Target: peptidyl-prolyl cis-trans isomerase

Target sequence: MQAALQCLLCYPCIFQPLLEQNMSLIIEDVQEGTGKIAEKGKDITVHYTGYLTDGTKFDSSLDRRQPLTITLGVGQVIRGWDEGFGGMKEGGKRKLTIPPEMGYGSRAVGGVIPANSTLIFEVELLRVHD

Starting minibinder sequence: QLSKKRAYRLAKKFSKNHRKAFEDMLDELEDDDPSDEELMEVMREHMRYFPGTFKKIRKFLAQ

This is the structural model for those sequences.
């Protein structure tokens, strides 16, 4: 049953809004790859660009023309990446929408990223290493 | 062998957003003379947020 039916004494809807802030990781496959699969424990090489929800770009490996190699699933990167690259194939591209608790959390970062920011990463998996 | 002073010098090698983020994390260390382990943890946390700094930080630590 839903108490929200809401016609109760001390309502109205004013005490609901904050609950809608808890978003899960959203993974959108923009292009499916054809090669090796990214799995926990493997090194992967990627390109990425990170945005805030207002479109502000705050980081990009493409701007530096330097791909990034990380070990997946071991906490070297934010949780949204460790989970968001899982299952991706070489040559694939994804858009990751990362809630604050899987990203930078309550910390304002770099003078441009507010506390509790949702992060959007456009990522490309270039290589899976063995 | 680490110090806040050396860490701020390392920050100058980062791009603007990476630098500002790293300096903010260093500023949160209220101790003017934090231990090597405290400084290493700042670097690890920064790399988790901005893994593009991984090569520069590792080069710095290898000196």
């Amino acid at each position: 049953m839903q108490a929200a039916l809401q016609c109760l004494l001390c309502y109205p809807c004013i005490f609901q809004p904050l609950l809608e802030q808890n978003m899960s990781l959203i993974i959108e496959d923009v292009q499916e790859g054809t090669g090796k699969i990214a799995e926990k424990g493997k090194d992967i090489t990627v390109h990425y660009t990170g945005y805030l929800t207002d479109g502000t770009k705050f980081d990009s490996s493409l701007d530096r023309r330097q791909p990034l190699t990380i070990t997946l699933g071991v906490g070297q990167v934010i949780r949204g990446w460790d989970e968001g690259f899982g299952g991706m194939k070489e040559g694939g591209k994804r858009k990751l929408t990362i809630p604050p608790e899987m990203g930078y959390g309550s910390r304002a970062v770099g003078g441009v990223i507010p506390a509790n920011s949702t992060l959007i990463f456009e990522v490309e998996l270039l290589r899976v290493h063995d | 062998q680490l110090s806040k002073k050396r860490a701020y010098r390392l920050a100058k090698k980062f791009s603007k957003n990476h630098r500002k983020a790293f300096e903010d994390m260093l500023d949160e260390l209220e101790d003017d003379d934090p231990s090597d382990e405290e400084l290493m943890e700042v670097m690890r946390e920064h790399m988790r947020y901005f893994p593009g700094t991984f090569k520069k930080i590792r080069k710095f630590l290898a000196q």

All structures described here, and all gains, losses and ties in binding, are computed rather than measured.

## Candidate 1: G52Y

G52Y places an aromatic ring in binder helix 4, where Gly52 grazes target Tyr48, Arg64 and Leu68. In short, the prediction for G52Y is far worse binding, and the starting design remains the parent sequence. The variant has no reliable bound model, possibly because tyrosine cannot fit where glycine approaches the target.

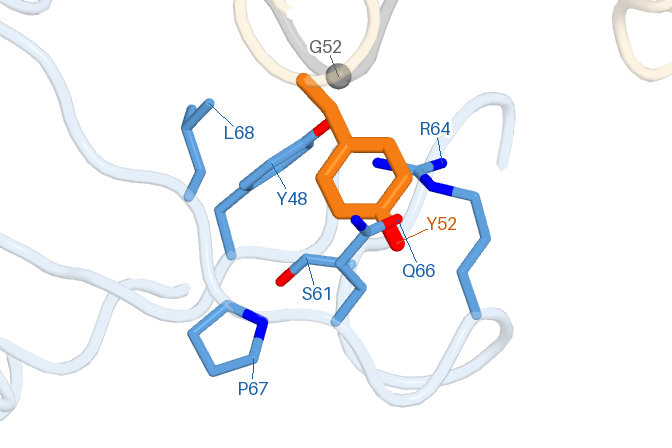
G52Y overlaid on the parent pose, with the old residue gray, the new one orange and target residues, including Tyr48, Arg64 and Leu68, blue. Only one of the repeated predictions is pictured each time, with dashes for its possible hydrogen bonds; the description keeps to bonds found in a majority of the models.

## Candidate 2: A21P

A21P replaces an alanine in binder helix 2 that lightly touches target Val109 and Gly110. The variant is predicted to be a far worse binder than the parent sequence and is dropped. Its placement on the target is uncertain. Proline lacks an amide hydrogen and may distort the helix, or its ring may crowd the target loop.

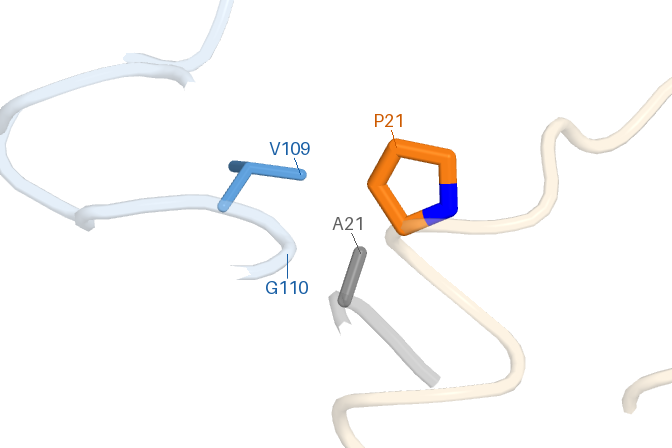
A21P beside target Val109 and Gly110.

## Candidate 3: N17Y

N17Y alters Asn17 of binder helix 2, which hydrogen-bonds to the backbone of target Phe58. With N17Y applied, predicted binding is reduced, so the parent sequence stands. The tyrosine packs against target Phe58 and Val112 but loses the hydrogen bond. Packing by so large a ring apparently does not repay that loss.

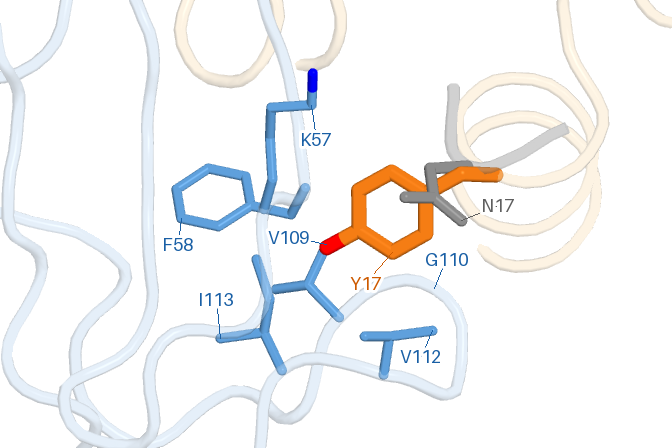
N17Y with nearby target residues, including Phe58, Val112 and Ile113.

## Candidate 4: H18R

H18R changes His18 of binder helix 2, which rests against target Asp59 and hydrogen-bonds to it. The binder bearing H18R is expected to hold the target about as well as the parent sequence, which is retained. The arginine forms a salt bridge with target Asp59 and a hydrogen bond to target Tyr48. Elsewhere, binder Phe50 trades contact with target Ile113 for Asp59, and binder Arg48 loses its backbone hydrogen bond to target Ile78. These gains and losses may cancel.

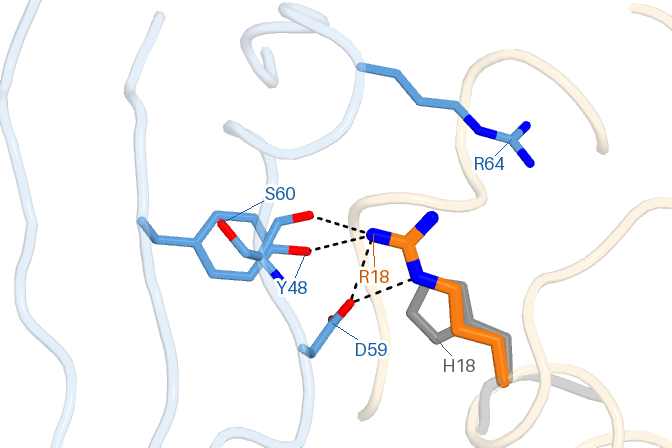
H18R with target Tyr48, Asp59, Ser60 and Arg64.

## Candidate 5: A21L

A21L enlarges binder Ala21, which just reaches target Val109 and Gly110. The substitution greatly reduces predicted affinity and is discarded. No dependable complex emerges. Leucine suits helices well, so this result and the proline result together suggest a shortage of room beside the target loop.

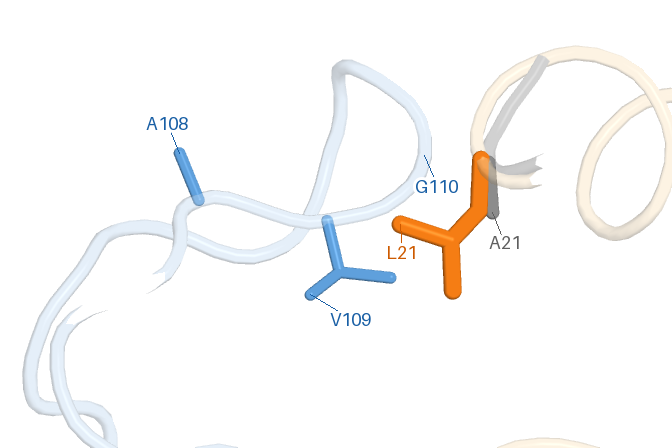
A21L overlaid on the parent pose beside target Ala108, Val109 and Gly110.

## Candidate 6: Y49F

Y49F removes the hydroxyl from Tyr49 of binder helix 3, which packs against target Tyr104, Arg107 and Val109 and hydrogen-bonds through its backbone to Tyr104. In brief, Y49F is predicted to improve binding, and the variant becomes the parent sequence. Phenylalanine keeps all these contacts, and binder Phe50 gains packing against target Tyr104. The ring thus appears sufficient, and omitting the hydroxyl may spare the cost of partly burying a polar group.

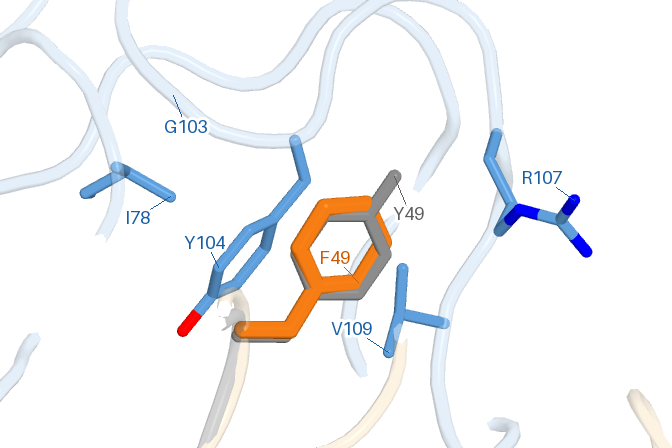
Y49F among target Ile78, Gly103, Tyr104, Arg107 and Val109.

## Candidate 7: F50H

F50H replaces the binder loop residue Phe50, which lies against target Tyr104, Val109 and Ile113. The variant is modelled as a much poorer binder than the parent sequence and is set aside. It adopts no well-defined position on the target. Histidine is smaller and more polar than phenylalanine, and probably matches this hydrophobic patch poorly.

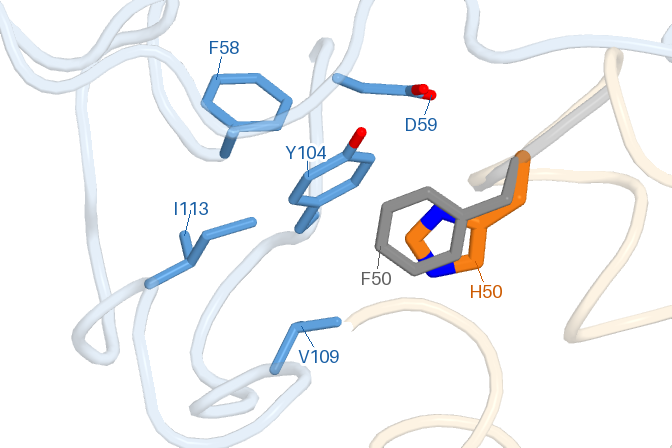
F50H overlaid on the parent pose, with target residues including Tyr104, Val109 and Ile113.

## Candidate 8: R58K

R58K exchanges one basic residue for another in binder helix 4, where Arg58 brushes target Gln76. With R58K applied, predicted binding is roughly maintained, and the parent sequence keeps arginine. The lysine makes no persistent target contact, suggesting that the marginal contact with Gln76 contributes little.

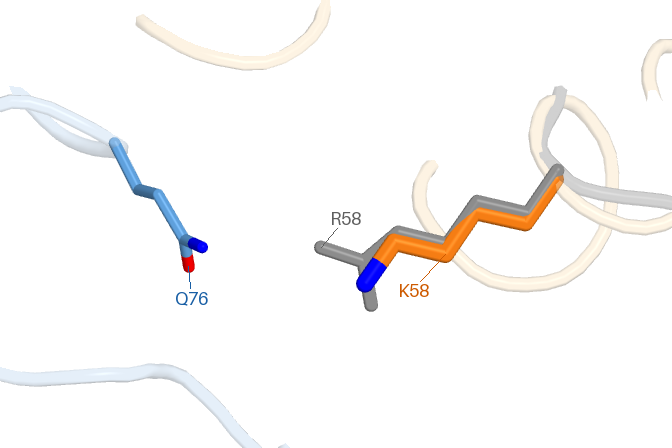
R58K near target Gln76.

## Candidate 9: K20G

K20G removes the side chain of Lys20 in binder helix 2, which packs against target Gly110. The binder bearing K20G is expected to hold the target far more weakly than the parent sequence and is rejected. Its binding mode is unresolved. Glycine offers no side chain for packing and tends to destabilize helices, and either effect could be responsible.

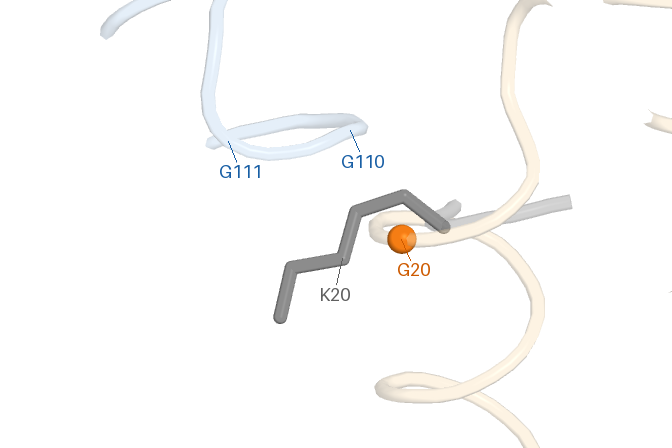
K20G overlaid on the parent pose beside target Gly110 and Gly111.

## Candidate 10: R58V

R58V puts a short, β-branched residue in place of binder Arg58, a glancing neighbor of target Gln76. The substitution sharply reduces computed affinity and is not kept. No credible bound arrangement is found. Losing the Gln76 contact cannot readily explain this, since lysine loses it without penalty. Valine's low helix propensity or the missing positive charge is a likelier cause.

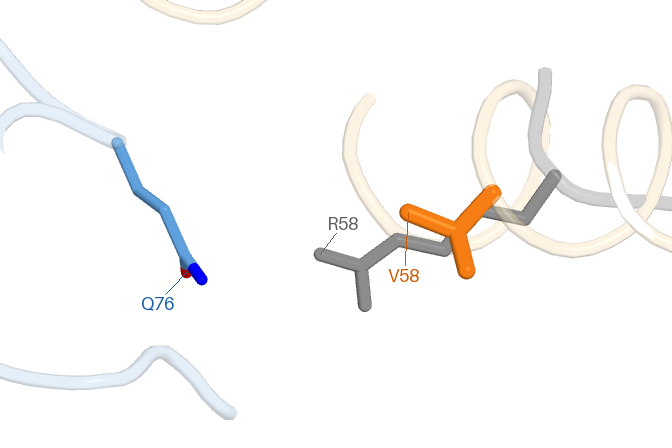
R58V near target Gln76.

## Candidate 11: A21Q, R48N and P51Y

A21Q, R48N and P51Y alter binder helices 2, 3 and 4, respectively. Ala21 skims target Val109 and Gly110. Arg48 packs against target Gln76 and Val77 and shares a backbone hydrogen bond with Ile78, while Pro51 sits against target Leu68, Val77 and Trp81.

In short, the combination is predicted to bind far worse, and the parent sequence stands. The complex cannot be modelled reliably. Asparagine may be too short to reproduce the arginine packing, and the other two residues may be too large, but this candidate cannot separate their effects.

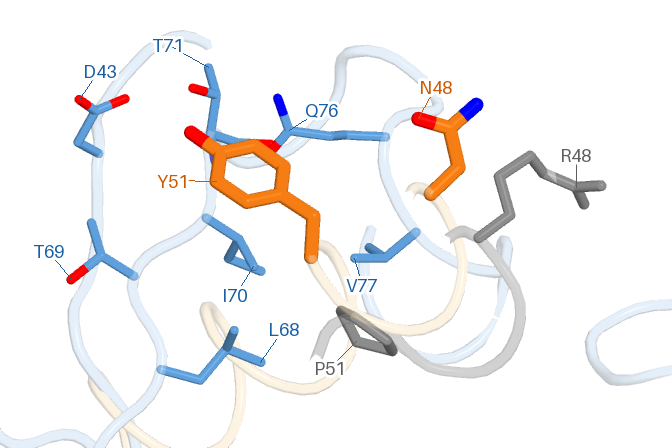
P51Y and R48N overlaid on the parent pose, with target residues including Leu68, Gln76 and Val77.

## Candidate 12: A21Q

A21Q alone changes binder Ala21, at the edge of target Val109 and Gly110. The variant is computed to be a far weaker binder than the parent sequence and is dropped. It too lacks a convincing pose. A21Q could therefore account for the preceding result, leaving the effects of R48N and P51Y unknown. Proline, leucine and glutamine differ chemically but are all larger than alanine, which points to a size limit.

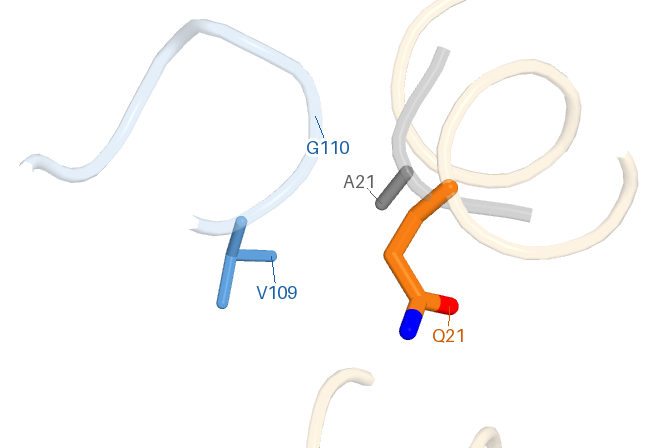
A21Q beside target Val109 and Gly110.

## Candidate 13: M47S, F50R and G52H

M47S, F50R and G52H span the junction of binder helices 3 and 4. Met47 lightly contacts target Gln76, Phe50 packs against target Tyr104, Val109 and Ile113, and Gly52 grazes target Tyr48, Arg64 and Leu68. With all three applied, predicted binding is greatly reduced, and none is carried forward. No trustworthy interface results. A charge on the hydrophobic patch and bulk at position 52 are both plausible causes, given F50H and G52Y, but no substitution is isolated here.

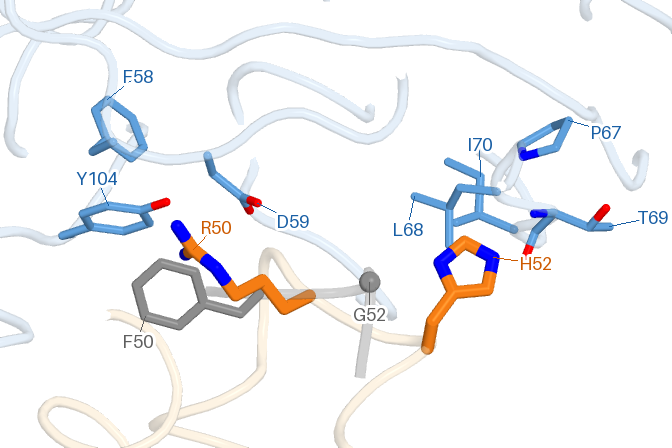
F50R and G52H overlaid on the parent pose, with target residues including Phe58, Asp59, Leu68 and Tyr104.

## Candidate 14: F54M

F54M replaces Phe54 of binder helix 4, whose ring rests on target Ile70 and Gln76. The binder bearing F54M is expected to hold the target better than the parent sequence and takes its place. Methionine keeps the packing against Gln76 but not Ile70, so the contacts alone do not explain the gain. A flexible chain may be easier to accommodate here than a rigid ring.

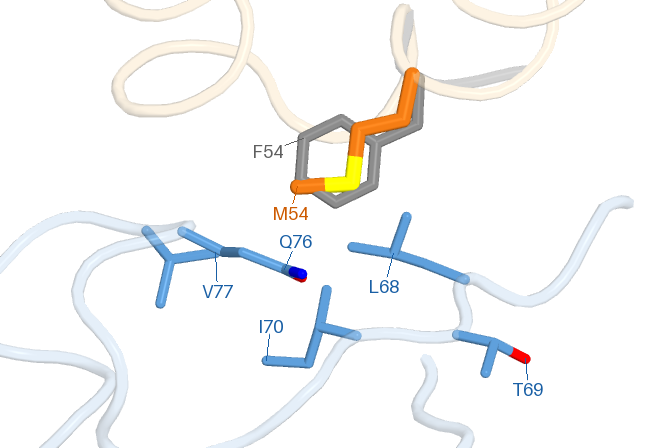
F54M with target Leu68, Thr69, Ile70, Gln76 and Val77.

## Candidate 15: K55A

K55A shortens Lys55 of binder helix 4, which makes marginal contact with target Gln66. The substitution is essentially neutral with respect to predicted affinity and is not adopted. Alanine has no lasting contact with the target, so the lysine side chain seems to add little to the interface.

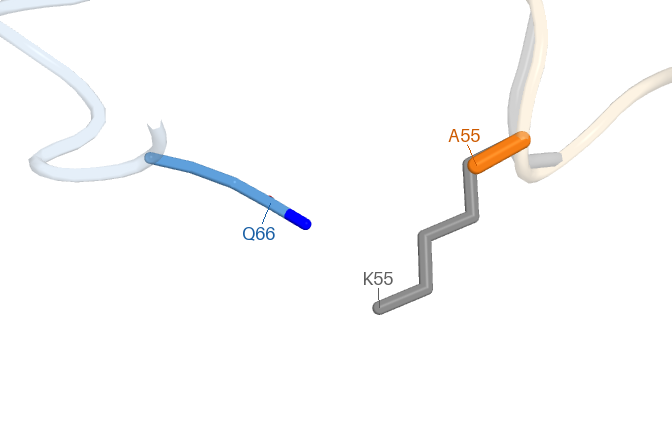
K55A near target Gln66.

## Candidate 16: N17V, E45Q and M54Q

N17V, E45Q and M54Q affect separate parts of the binder. Asn17 hydrogen-bonds to the backbone of target Phe58, Glu45 in helix 3 forms a salt bridge with target Arg107, and Met54 packs against target Gln76. In brief, the prediction for this set is better binding, and all three enter the parent sequence.

Binder Val17 now packs against target Val112, Gln45 only brushes target Arg107, and Gln54 hydrogen-bonds to the backbone of Thr69 in a target strand. The compact hydrophobic contact and new hydrogen bond may outweigh the lost interactions, although no single substitution can be credited.

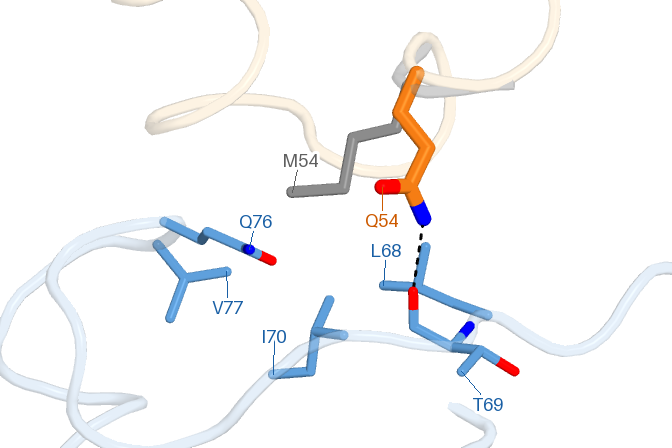
M54Q with target Leu68, Thr69, Ile70, Gln76 and Val77.

## Candidate 17: Q45Y

Q45Y introduces a ring at binder Gln45, which scarcely reaches target Arg107. The variant is predicted to be about as good a binder as the parent sequence, which stays unchanged. Tyrosine likewise makes only slight contact with Arg107. Binder Arg48 gains hydrogen bonds to the backbones of target Gly75 and Val77, and binder Phe50 gains packing against target Ile113, without evident benefit. Position 45 appears peripheral in this background.

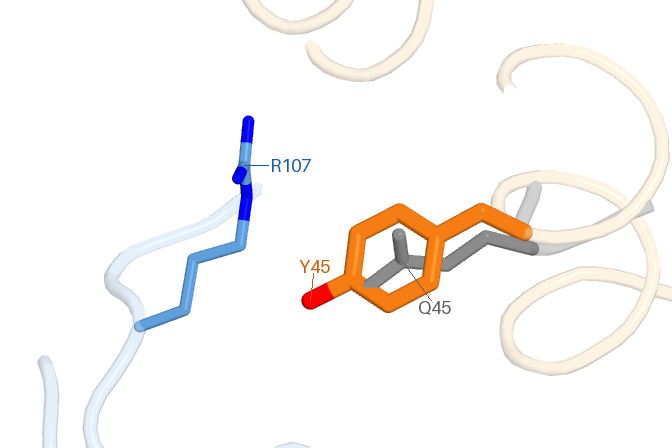
Q45Y near target Arg107.

## Candidate 18: Q54Y

Q54Y replaces binder Gln54, the hydrogen-bond partner of the target Thr69 backbone. The substitution reduces predicted affinity and is not retained. Tyrosine hydrogen-bonds to target Gln76 instead, and binder Arg48 gains a hydrogen bond to the backbone of target Gly75. These apparently do not make up for the Thr69 bond. As F54M also suggests, an aromatic ring may fit this site less well than a flexible chain.

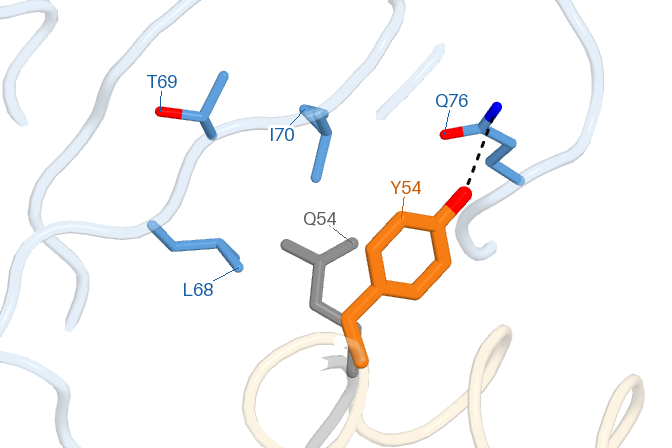
Q54Y with target Leu68, Thr69, Ile70 and Gln76.

## Final design and target preferences

Candidate 16 ranks highest. It differs from the starting design by N17V, E45Q, Y49F and F54Q, is predicted to bind far better, and has a confidently modelled interface.

Final sequence: QLSKKRAYRLAKKFSKVHRKAFEDMLDELEDDDPSDEELMEVMRQHMRFFPGTQKKIRKFLAQ

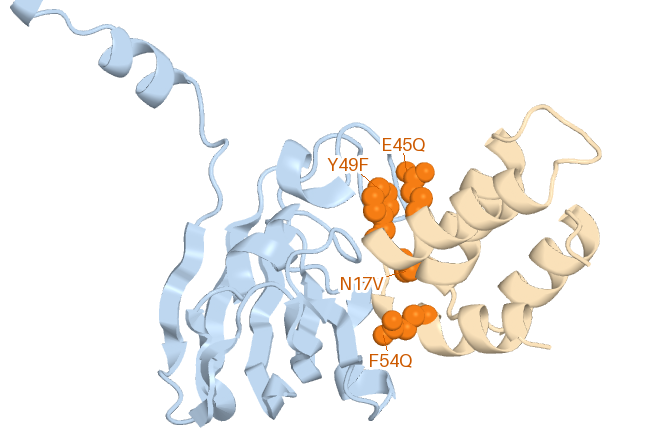
The final complex, with the target pale blue, the binder pale orange and side chains that differ from the start shown as orange spheres.

The predictions favor an interface centered on binder positions 48 to 51. Phenylalanines at 49 and 50 cover target Tyr104 and Val109, with Phe49 also reaching target Ile78. Tyrosine at 49 is less favorable, and histidine at 50 much less so. Binder Arg48 engages target Gln76, Val77 and the Ile78 backbone, and Pro51 fits against target Leu68, Val77 and Trp81, although neither position is varied alone.

In binder helix 2, the models favor a small alanine at 21 and retention of Lys20 against target Gly110. Position 18 accepts histidine or arginine as a partner for target Asp59. Binder Val17 meets target Val112, while binder Met25 packs against target Arg107 and Glu28 forms a salt bridge with it. In helix 4, position 54 favors a flexible, nonaromatic chain, with glutamine able to reach the target Thr69 backbone. Binder positions 45 and 55 appear more tolerant.

The predictions argue against added bulk at binder positions 21 and 52, polar or charged residues at 50, tyrosine at 17 or 54, and residues poorly suited to helices, such as glycine at 20 or valine at 58, even where direct contact with the target is slight.